# Shaping a minibinder for pyrrolidone-carboxylate peptidase

The target is a pyrrolidone-carboxylate peptidase from Bacillota, an enzyme that removes pyroglutamate from the start of peptides.

Target sequence, possibly one domain of the protein: MKILVTGFDPFGGETINPAWEAVKQLPETLNGATIKKIQIPTVFHDSADVVFKEIDTFSPDVVLCIGQAGGRVGVTPERVAINVDDARIPDNKGKQPIDVCIQPDGEPAYFSTLPIKAMVNNMKKEGVPSSVSNSAGTFVCNHIMYQVLYYLSKHYPESQGGFIHVPFIPTQVVDKPTEPSMSLDDIVKGLTSSLKTIVDYHGKNDDKLVGGQTH

The site consists mostly of loops, with contributions from strands and helices, and it mixes hydrophobic, polar and charged side chains. The binder is a helical minibinder of 68 residues.

Starting sequence: GLSEDELDAQEERELKEAYKKAAKEAKEELKDMGDSKKDKKKRNVKIARIIVAAFDRTYEEIQRRRAQ

Modelled complex:
């Protein structure tokens, strides 16, 4: 079993991206799965191009993209990605699409094919606050989740895909007393728990995913 | 507000049906928009926005019922 995990490069003048810092700490093997980790650009479409090339060459059974969203109190698997780019700020190449379709021939939305409820339940059992999110926004995070699910649906229908948002880490909010944060160690613990859940559900249901949740 | 993750199987089905219904109705309502590349992009964005609105309304209704 092969899992591709992505994190974004730094953006907004930052020197690190905590989602990528967490992804870097993930093991290269877990419960018999091979985990390949790549950093992708925080750039509309360019991010997808990098991931598409990696999907074609690595042939992963699972693609899991990780990004950061401020204001969240826990690790949040995303339920759905929508076919809209609508950026409130520019990306790392100055692109700022306003109300623009991602894929003209794609569905209006795609749902995660990961066992997101089980991921949340297992993270909570391990002491990591978690919930399912119903909106990944309309910035590069939603964009890459949509693009991955679109690409897998067309070219690798047996492959699963999804996205997890992680909170701010404490150093990002030292001057923002009302903003929630989670330690990098707890974020890594939550992502590791999520990967174990993904592997466990794949091995138990080799010929089908968690039924009824995608339709 | 933050997302709610503890929906039961009936509520999950309700959200999925709201998405499907909204997608079907939006496609029918917008079927007579032009077929140029620009027109198709406009239609797709409108459909996606309609679906998000329907999803959000259904999710808020579920939360309102649970708060009773």
């Amino acid at each position: 079993m092969k899992i591709l995990v992505t994190g974004f490069d730094p953006f907004g003048g930052e020197t690190i991206n905590p989602a990528w810092e967490a992804v870097k700490q993930l093991p290269e093997t877990l419960n018999g799965a091979t985990i390949k980790k790549i950093q992708i650009p925080t750039v509309f479409h360019d991010s997808a191009d990098v991931v598409f090339k990696e999907i074609d060459t690595f042939s992963p059974d699972v693609v899991l993209c990780i990004g950061q969203a401020g204001g969240r109190v826990g690790v949040t698997p995303e339920r759905v990605a929508i076919n809209v780019d609508d950026a409130r700020i520019p990306d790392n190449k100055g692109k700022q699409p306003i109300d623009v379709c991602i894929q003209p021939d794609g569905e209006p939305a795609y749902f995660s094919t990961l066992p997101i409820k089980a991921m949340v339940n297992n993270m909570k059992k391990e002491g990591v606050p978690s919930s399912v999110s119903n909106s990944a926004g309309t910035f590069v995070c939603n964009h890459i989740m949509y693009q991955v699910l679109y690409y897998l649906s067309k070219h690798y229908p047996e492959s699963q895909g999804g996205f997890i948002h992680v909170p701010f880490i404490p150093t990002q909010v030292v001057d923002k007393p009302t903003e929630p944060s989670m330690s990098l160690d707890d974020i890594v613990k939550g992502l590791t728990s999520s990967l174990k859940t993904i592997v466990d559900y794949h091995g138990k249901n080799d010929d089908k995913l968690v039924g009824g949740q995608t339709h | 507000g933050l997302s709610e993750d503890e929906l039961d199987a009936q509520e999950e089905r309700e959200l999925k049906e709201a998405y499907k219904k909204a997608a079907k109705e939006a496609k029918e309502e917008l079927k007579d928009m032009g077929d140029s590349k620009k027109d198709k992009k406009k239609r797709n964005v409108k459909i996606a926005r309609i679906i998000v609105a329907a999803f959000d309304r259904t999710y808020e209704e579920i939360q309102r019922r649970r708060a009773q």

All structures here are computer models, and the effects on binding are estimates that no experiment has checked. Each trial is compared with the parent sequence, meaning the best design so far.

## Trial 1: V52Q

Problem: The starting design has no reliable docked position, so Val52, on its second helix, has no assignable contacts. Would I regret ordering V52Q?

Solution: No, predicted binding improves greatly, and V52Q is carried forward. Gln52 rests against target Ile82 and hydrogen-bonds to the backbone of target Asn134. Its amide probably anchors the helix with a bond that valine's side chain cannot make.

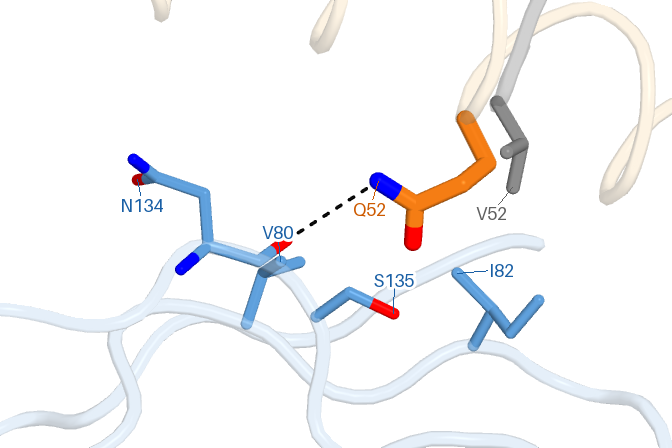
V52Q is shown with the old side chain gray, the new one orange, and target Val80, Ile82, Asn134 and Ser135 blue. In every panel, a dashed line is a polar contact in that particular model; the text follows the consensus of the predictions, so the two can differ.

## Trial 2: A48L

Problem: Ala48, on the binder's second helix, lies against target Pro108. How does A48L affect the bound state?

Solution: The modelled bound state is strongly destabilised, and Ala48 stays. The binder no longer docks convincingly, which suggests that leucine is too bulky where the helix approaches the target.

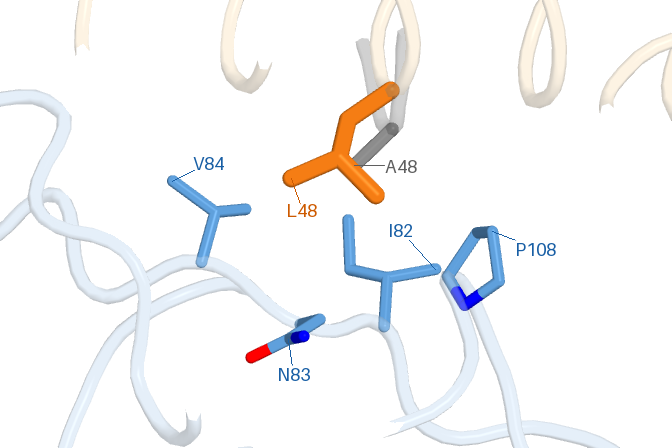
A48L is shown with target Ile82, Asn83, Val84 and Pro108.

## Trial 3: L15D

Problem: Leu15, on the binder's first helix, touches target Arg79. Is L15D better, worse or a tie?

Solution: Far worse in the prediction, so Leu15 stays. No dependable binding arrangement emerges. Although aspartate could in principle pair with arginine, this position seems to need a nonpolar side chain lying along it.

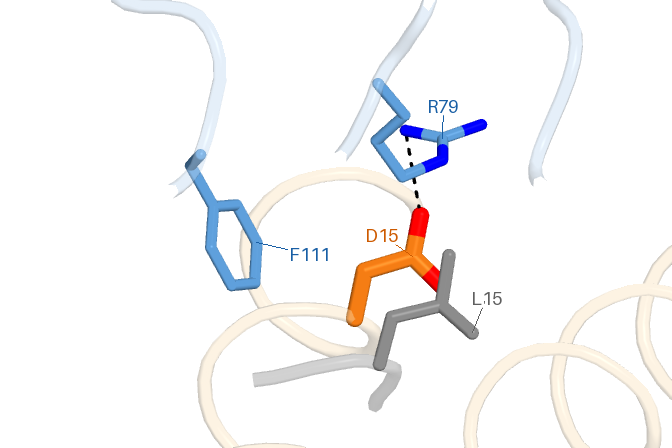
L15D is shown with target Arg79 and Phe111.

## Trial 4: Q52W

Problem: Binder Gln52 contacts target Ile82 and bonds to the Asn134 backbone. Is Q52W an order I would regret?

Solution: Probably, since predicted binding gets worse, and Gln52 stays. The variant's placement becomes uncertain. The large, rigid indole likely cannot reproduce glutamine's hydrogen bond.

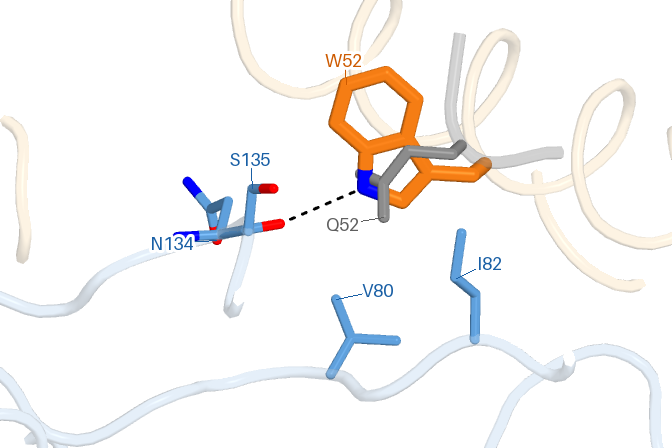
Q52W is shown with target Val80, Ile82, Asn134 and Ser135.

## Trial 5: E11N and E12D

Problem: Glu11 and Glu12, on the binder's first helix, both form salt bridges with target Arg79. What do E11N and E12D do to the bound state?

Solution: They are predicted to destabilise it, and neither is kept. Asn11 has no lasting contact, while Asp12 pairs with target Arg79 and Lys117. Losing the charge at position 11 is a plausible cause, though the two mutations are not separated.

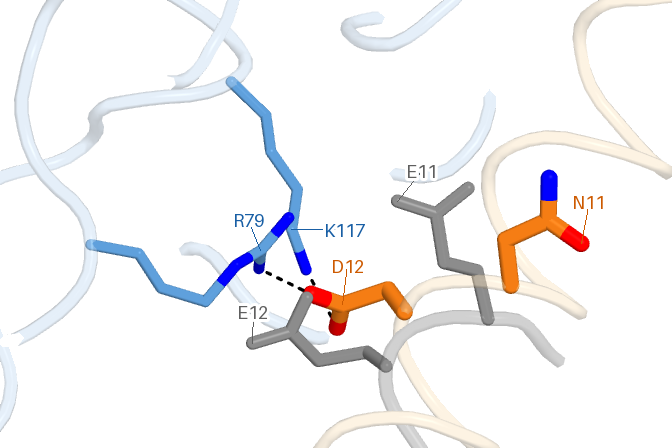
E11N and E12D are shown with target Arg79 and Lys117.

## Trial 6: L15M and K16R

Problem: Binder Leu15 leans on target Arg79, while its neighbour Lys16 has no consistent partner. Which tag fits L15M with K16R: better, worse or tie?

Solution: Better, by a large computed margin, and both join the parent sequence. Met15 still meets target Arg79, and Arg16 lies against target Phe111, perhaps because a flat guanidinium group suits an aromatic ring. Elsewhere, binder Asp8 gains a hydrogen bond to target Asn121, while binder Phe55 leaves target Arg79 and Asn134. Neither mutation can be credited alone.

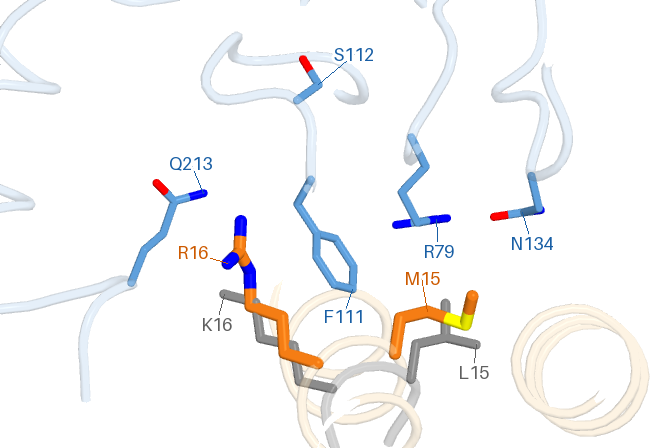
L15M and K16R are shown with target Arg79, Phe111, Ser112 and Asn134.

## Trial 7: E11Y and F55Y

Problem: Binder Glu11 forms salt bridges with target Arg79 and Lys117. Phe55, on the binder's second helix, sits against target Val80, Ala109 and Phe111. Would I regret ordering E11Y with F55Y?

Solution: Probably, as predicted binding is far worse, and both are dropped. The binder has no trustworthy placement. One mutation removes a complementary charge and the other brings a hydroxyl to a hydrophobic patch, so either could be responsible.

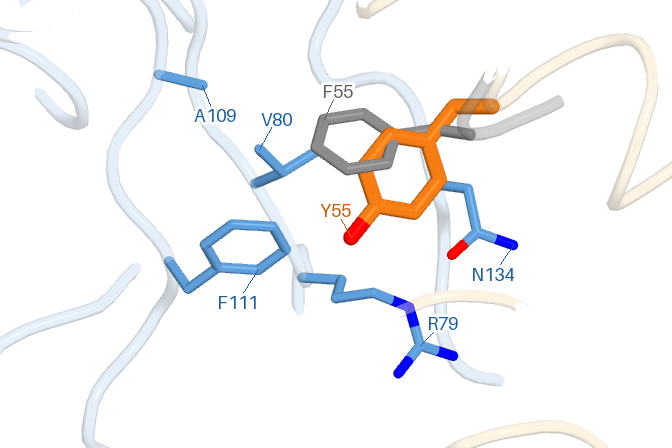
F55Y is shown with target Arg79, Val80, Ala109 and Phe111.

## Trial 8: D5E and F55L

Problem: Asp5, early in the binder's first helix, has no stable contact, and binder Phe55 covers target Val80, Ala109 and Phe111. How does the bound state respond to D5E with F55L?

Solution: It is stabilised in the model, and both are carried forward. Glu5 only grazes target Tyr201, while Leu55 contacts target Val80 and Phe111. Binder Arg16 and Tyr19 gain hydrogen bonds to the target backbone at Ser112 and Ala109, respectively. The smaller leucine may let the helices settle differently, but its effect is not isolated.

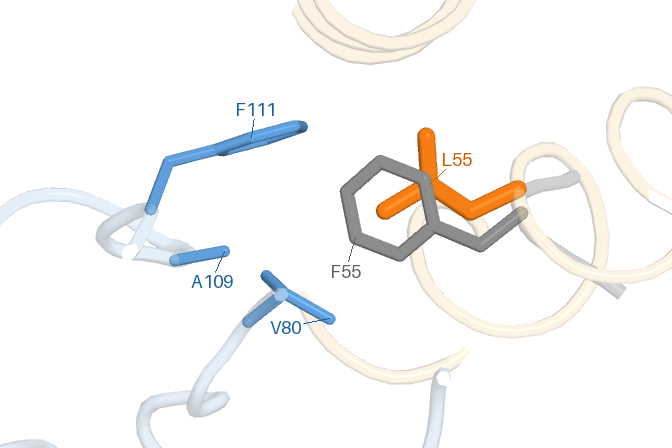
F55L is shown with target Val80, Ala109 and Phe111.

## Trial 9: I47N

Problem: Ile47, on the binder's second helix, rests on target Pro108. Does I47N rate as better, worse or a tie?

Solution: Worse, by prediction, and Ile47 stays. Asn47 still reaches target Pro108, but a polar amide is probably a poorer partner for that nonpolar ring.

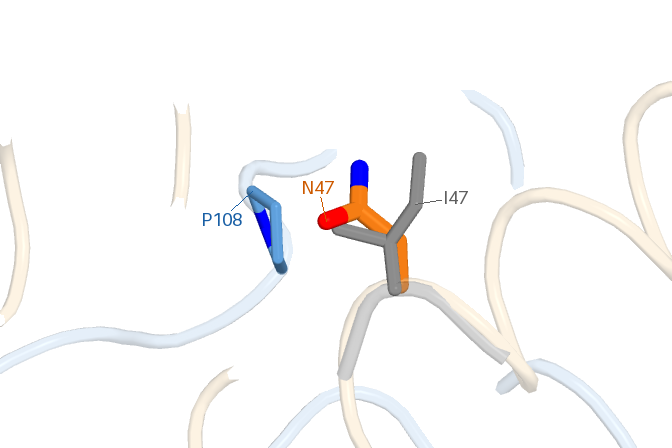
I47N is shown with target Pro108.

## Trial 10: A48S and R49Y

Problem: Binder Ala48 touches target Asn83 and Pro108. Binder Arg49 contacts target Val84 and forms salt bridges with Asp86 and Asp99. Would ordering A48S with R49Y be cause for regret?

Solution: Not really, as predicted binding is about the same, and the parent sequence stays. Ser48 hydrogen-bonds to the backbone of target Pro108. Tyr49 lies across target Ile82, Val84 and Asp99, hydrogen-bonding to the last. These contacts may offset the lost salt bridges.

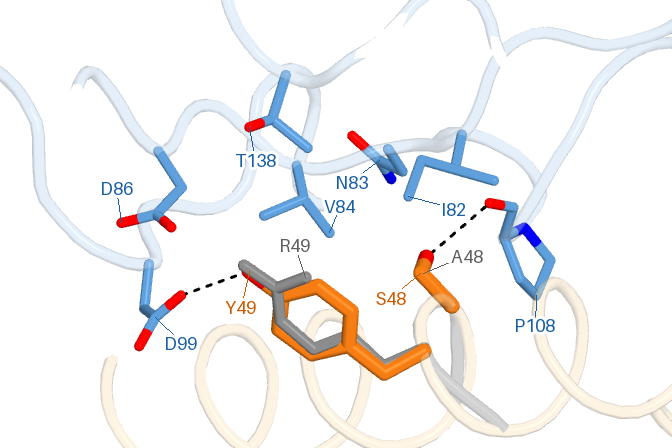
A48S and R49Y are shown with target Ile82, Val84, Asp86, Asp99 and Pro108.

## Trial 11: N44Q and R49K

Problem: On the binder's second helix, Asn44 touches target Cys101 and bonds to the Pro104 backbone, while Arg49 pairs with target Asp86 and Asp99. What is the impact of N44Q with R49K on the bound state?

Solution: The modelled bound state is essentially unaltered, and neither is adopted. Gln44 keeps the old contacts and adds a bond to the backbone of target Gly106, while Lys49 retains only target Asp99. Gain and loss may cancel, or both may be minor.

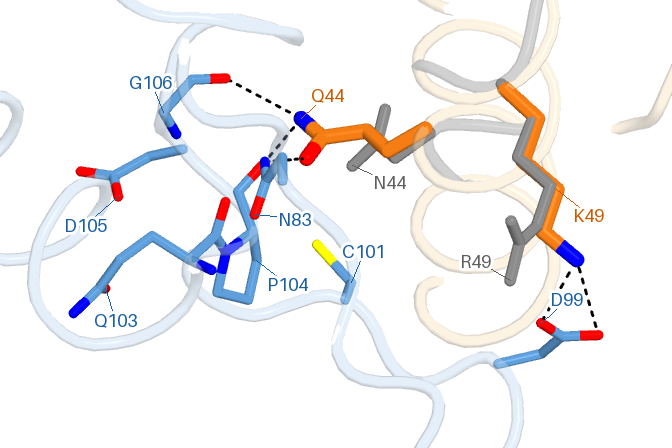
N44Q and R49K are shown with target Asp99, Cys101, Pro104 and Gly106.

## Trial 12: R16S and Y19A

Problem: Binder Arg16 and Tyr19 both touch target Phe111. Arg16 also bonds to the target's Ser112 backbone, and Tyr19 to its Glu107 and Ala109 backbone. Is R16S with Y19A better, worse or a tie?

Solution: A predicted tie, so the parent sequence stands. Ser16 brushes target Phe111 and Val210, and Ala19 still meets Phe111. The lost hydrogen bonds appear dispensable, although rearranged contacts at binder Asn44 may compensate.

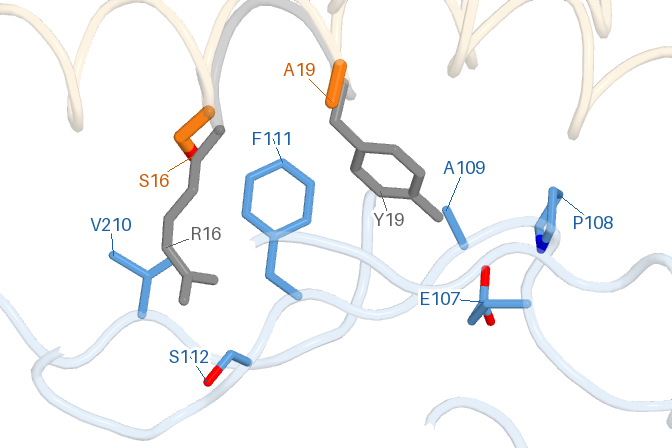
R16S and Y19A are shown with target Glu107, Ala109, Phe111, Ser112 and Val210.

## Trial 13: L55I

Problem: Binder Leu55 sits against target Val80 and Phe111. Would I regret ordering L55I?

Solution: Not really, since expected binding hardly changes, and Leu55 stays. Ile55 touches the same residues, suggesting that this patch accepts either branching pattern.

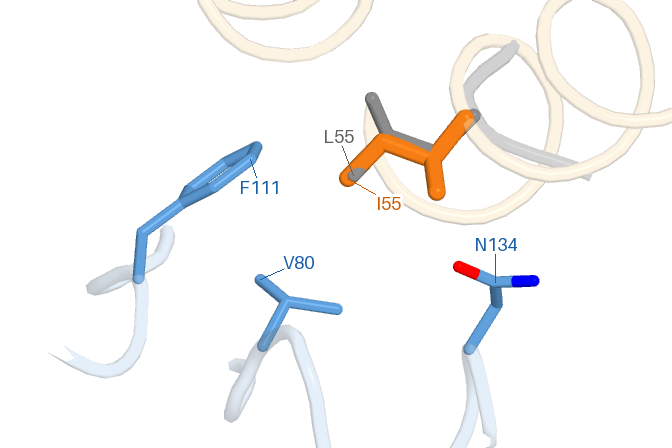
L55I is shown with target Val80, Phe111 and Asn134.

## Trial 14: R16Y and I47L

Problem: Binder Arg16 contacts target Phe111 and the Ser112 backbone, and binder Ile47 meets target Pro108. How would you characterise the effect of R16Y with I47L on the bound state?

Solution: Its computed stability is about the same, and neither is kept. Tyr16 lies on target Phe111 and Leu47 on target Pro108. The Ser112 bond disappears, as does the one from binder Tyr19 to target Glu107, so preserved packing may be enough here.

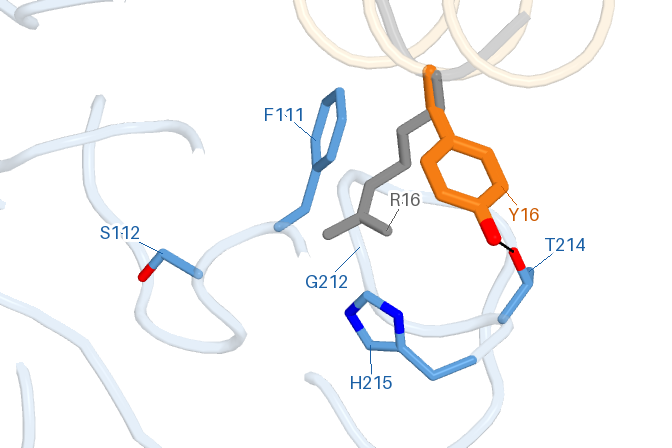
R16Y is shown with target Phe111, Ser112, Gly212, Thr214 and His215.

## Trial 15: E12W and Q52L

Problem: Binder Glu12 pairs with target Arg79 and touches Lys117, while binder Gln52 engages target Ile82 and the Asn134 backbone. Which tag suits E12W with Q52L: better, worse or tie?

Solution: Worse, by a wide predicted margin, and both are dropped. Trp12 spreads over target Arg79, Phe111, Ile116, Gly211 and Gly212, and Leu52 keeps only target Ile82. The added packing apparently cannot make up for losing the salt bridge, the backbone bond or both.

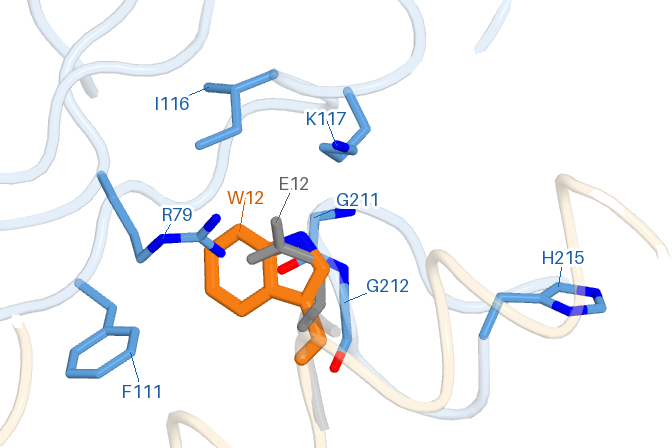
E12W is shown with target Arg79, Phe111, Ile116, Lys117, Gly211 and Gly212.

## Trial 16: M15W and Q52F

Problem: Binder Met15 lies along target Arg79, and binder Gln52 bonds to the target's Asn134 backbone beside Ile82. Is M15W with Q52F an order I would regret?

Solution: Probably, because predicted binding falls sharply, and the parent sequence stays. Trp15 touches target Arg79, Phe111 and Asn134, while Phe52 touches target Ile82, Asn134 and Ser135 without the hydrogen bond. Binder Asp8 and Glu11 lose their respective links to target Asn121 and Arg79, so the added bulk may displace the first helix.

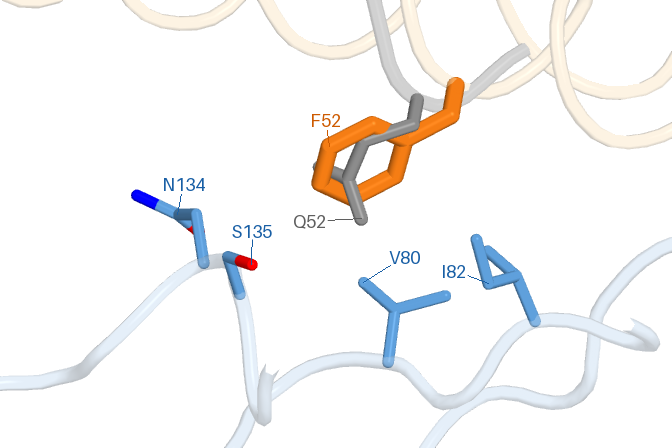
Q52F is shown with target Val80, Ile82, Asn134 and Ser135.

## Trial 17: Q52D and L55A

Problem: Binder Gln52 meets target Ile82 and the Asn134 backbone, and binder Leu55 covers target Val80 and Phe111. What happens to the bound state with Q52D and L55A?

Solution: It is predicted to be greatly destabilised, and neither is kept. Asp52 still touches target Ile82 but lacks the backbone bond, and Ala55 makes no persistent contact. Both side chains may be too short, though their shares of the loss are unknown.

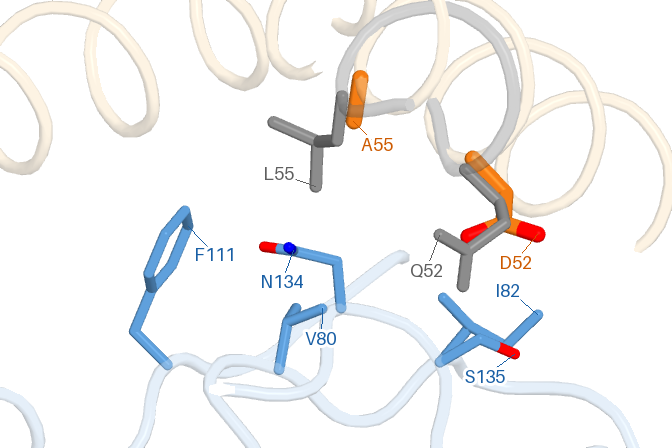
Q52D and L55A are shown with target Val80, Ile82, Phe111 and Asn134.

## The final design and the target's preferences

The best design comes from trial 8 and carries D5E, L15M, K16R, V52Q and F55L. It has a confidently modelled interface and is predicted to bind far better than the start.

Final sequence: GLSEEELDAQEEREMREAYKKAAKEAKEELKDMGDSKKDKKKRNVKIARIIQAALDRTYEEIQRRRAQ

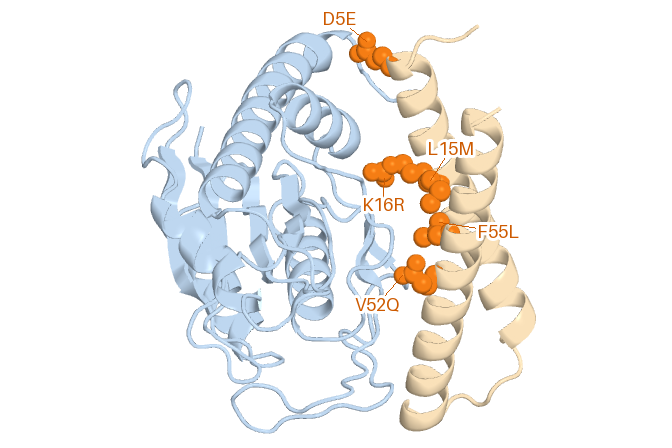
The whole final complex is shown with the target pale blue, the binder pale orange, and side chains that differ from the start as orange spheres.

On the binder's second helix, the predictions favor glutamine at position 52, where it can bond to the backbone of target Asn134. Every variant with another residue there fares worse, although only valine and tryptophan are compared in isolation. Position 55 suits leucine or isoleucine against target Val80 and Phe111. Beside target Pro108, the models prefer an aliphatic residue at binder position 47 and a small one at 48.

On the first helix, they favor glutamates at positions 11 and 12, facing target Arg79 and Lys117, and a flexible nonpolar residue such as methionine at 15. Binder positions 16, 19, 44 and 49 appear more forgiving in the combinations tried.

The predictions argue against bulk at binder position 48, aspartate at 15, a polar amide at 47, and trading the polar anchors at 11, 12 and 52 for large hydrophobic side chains, even when these touch more of the target.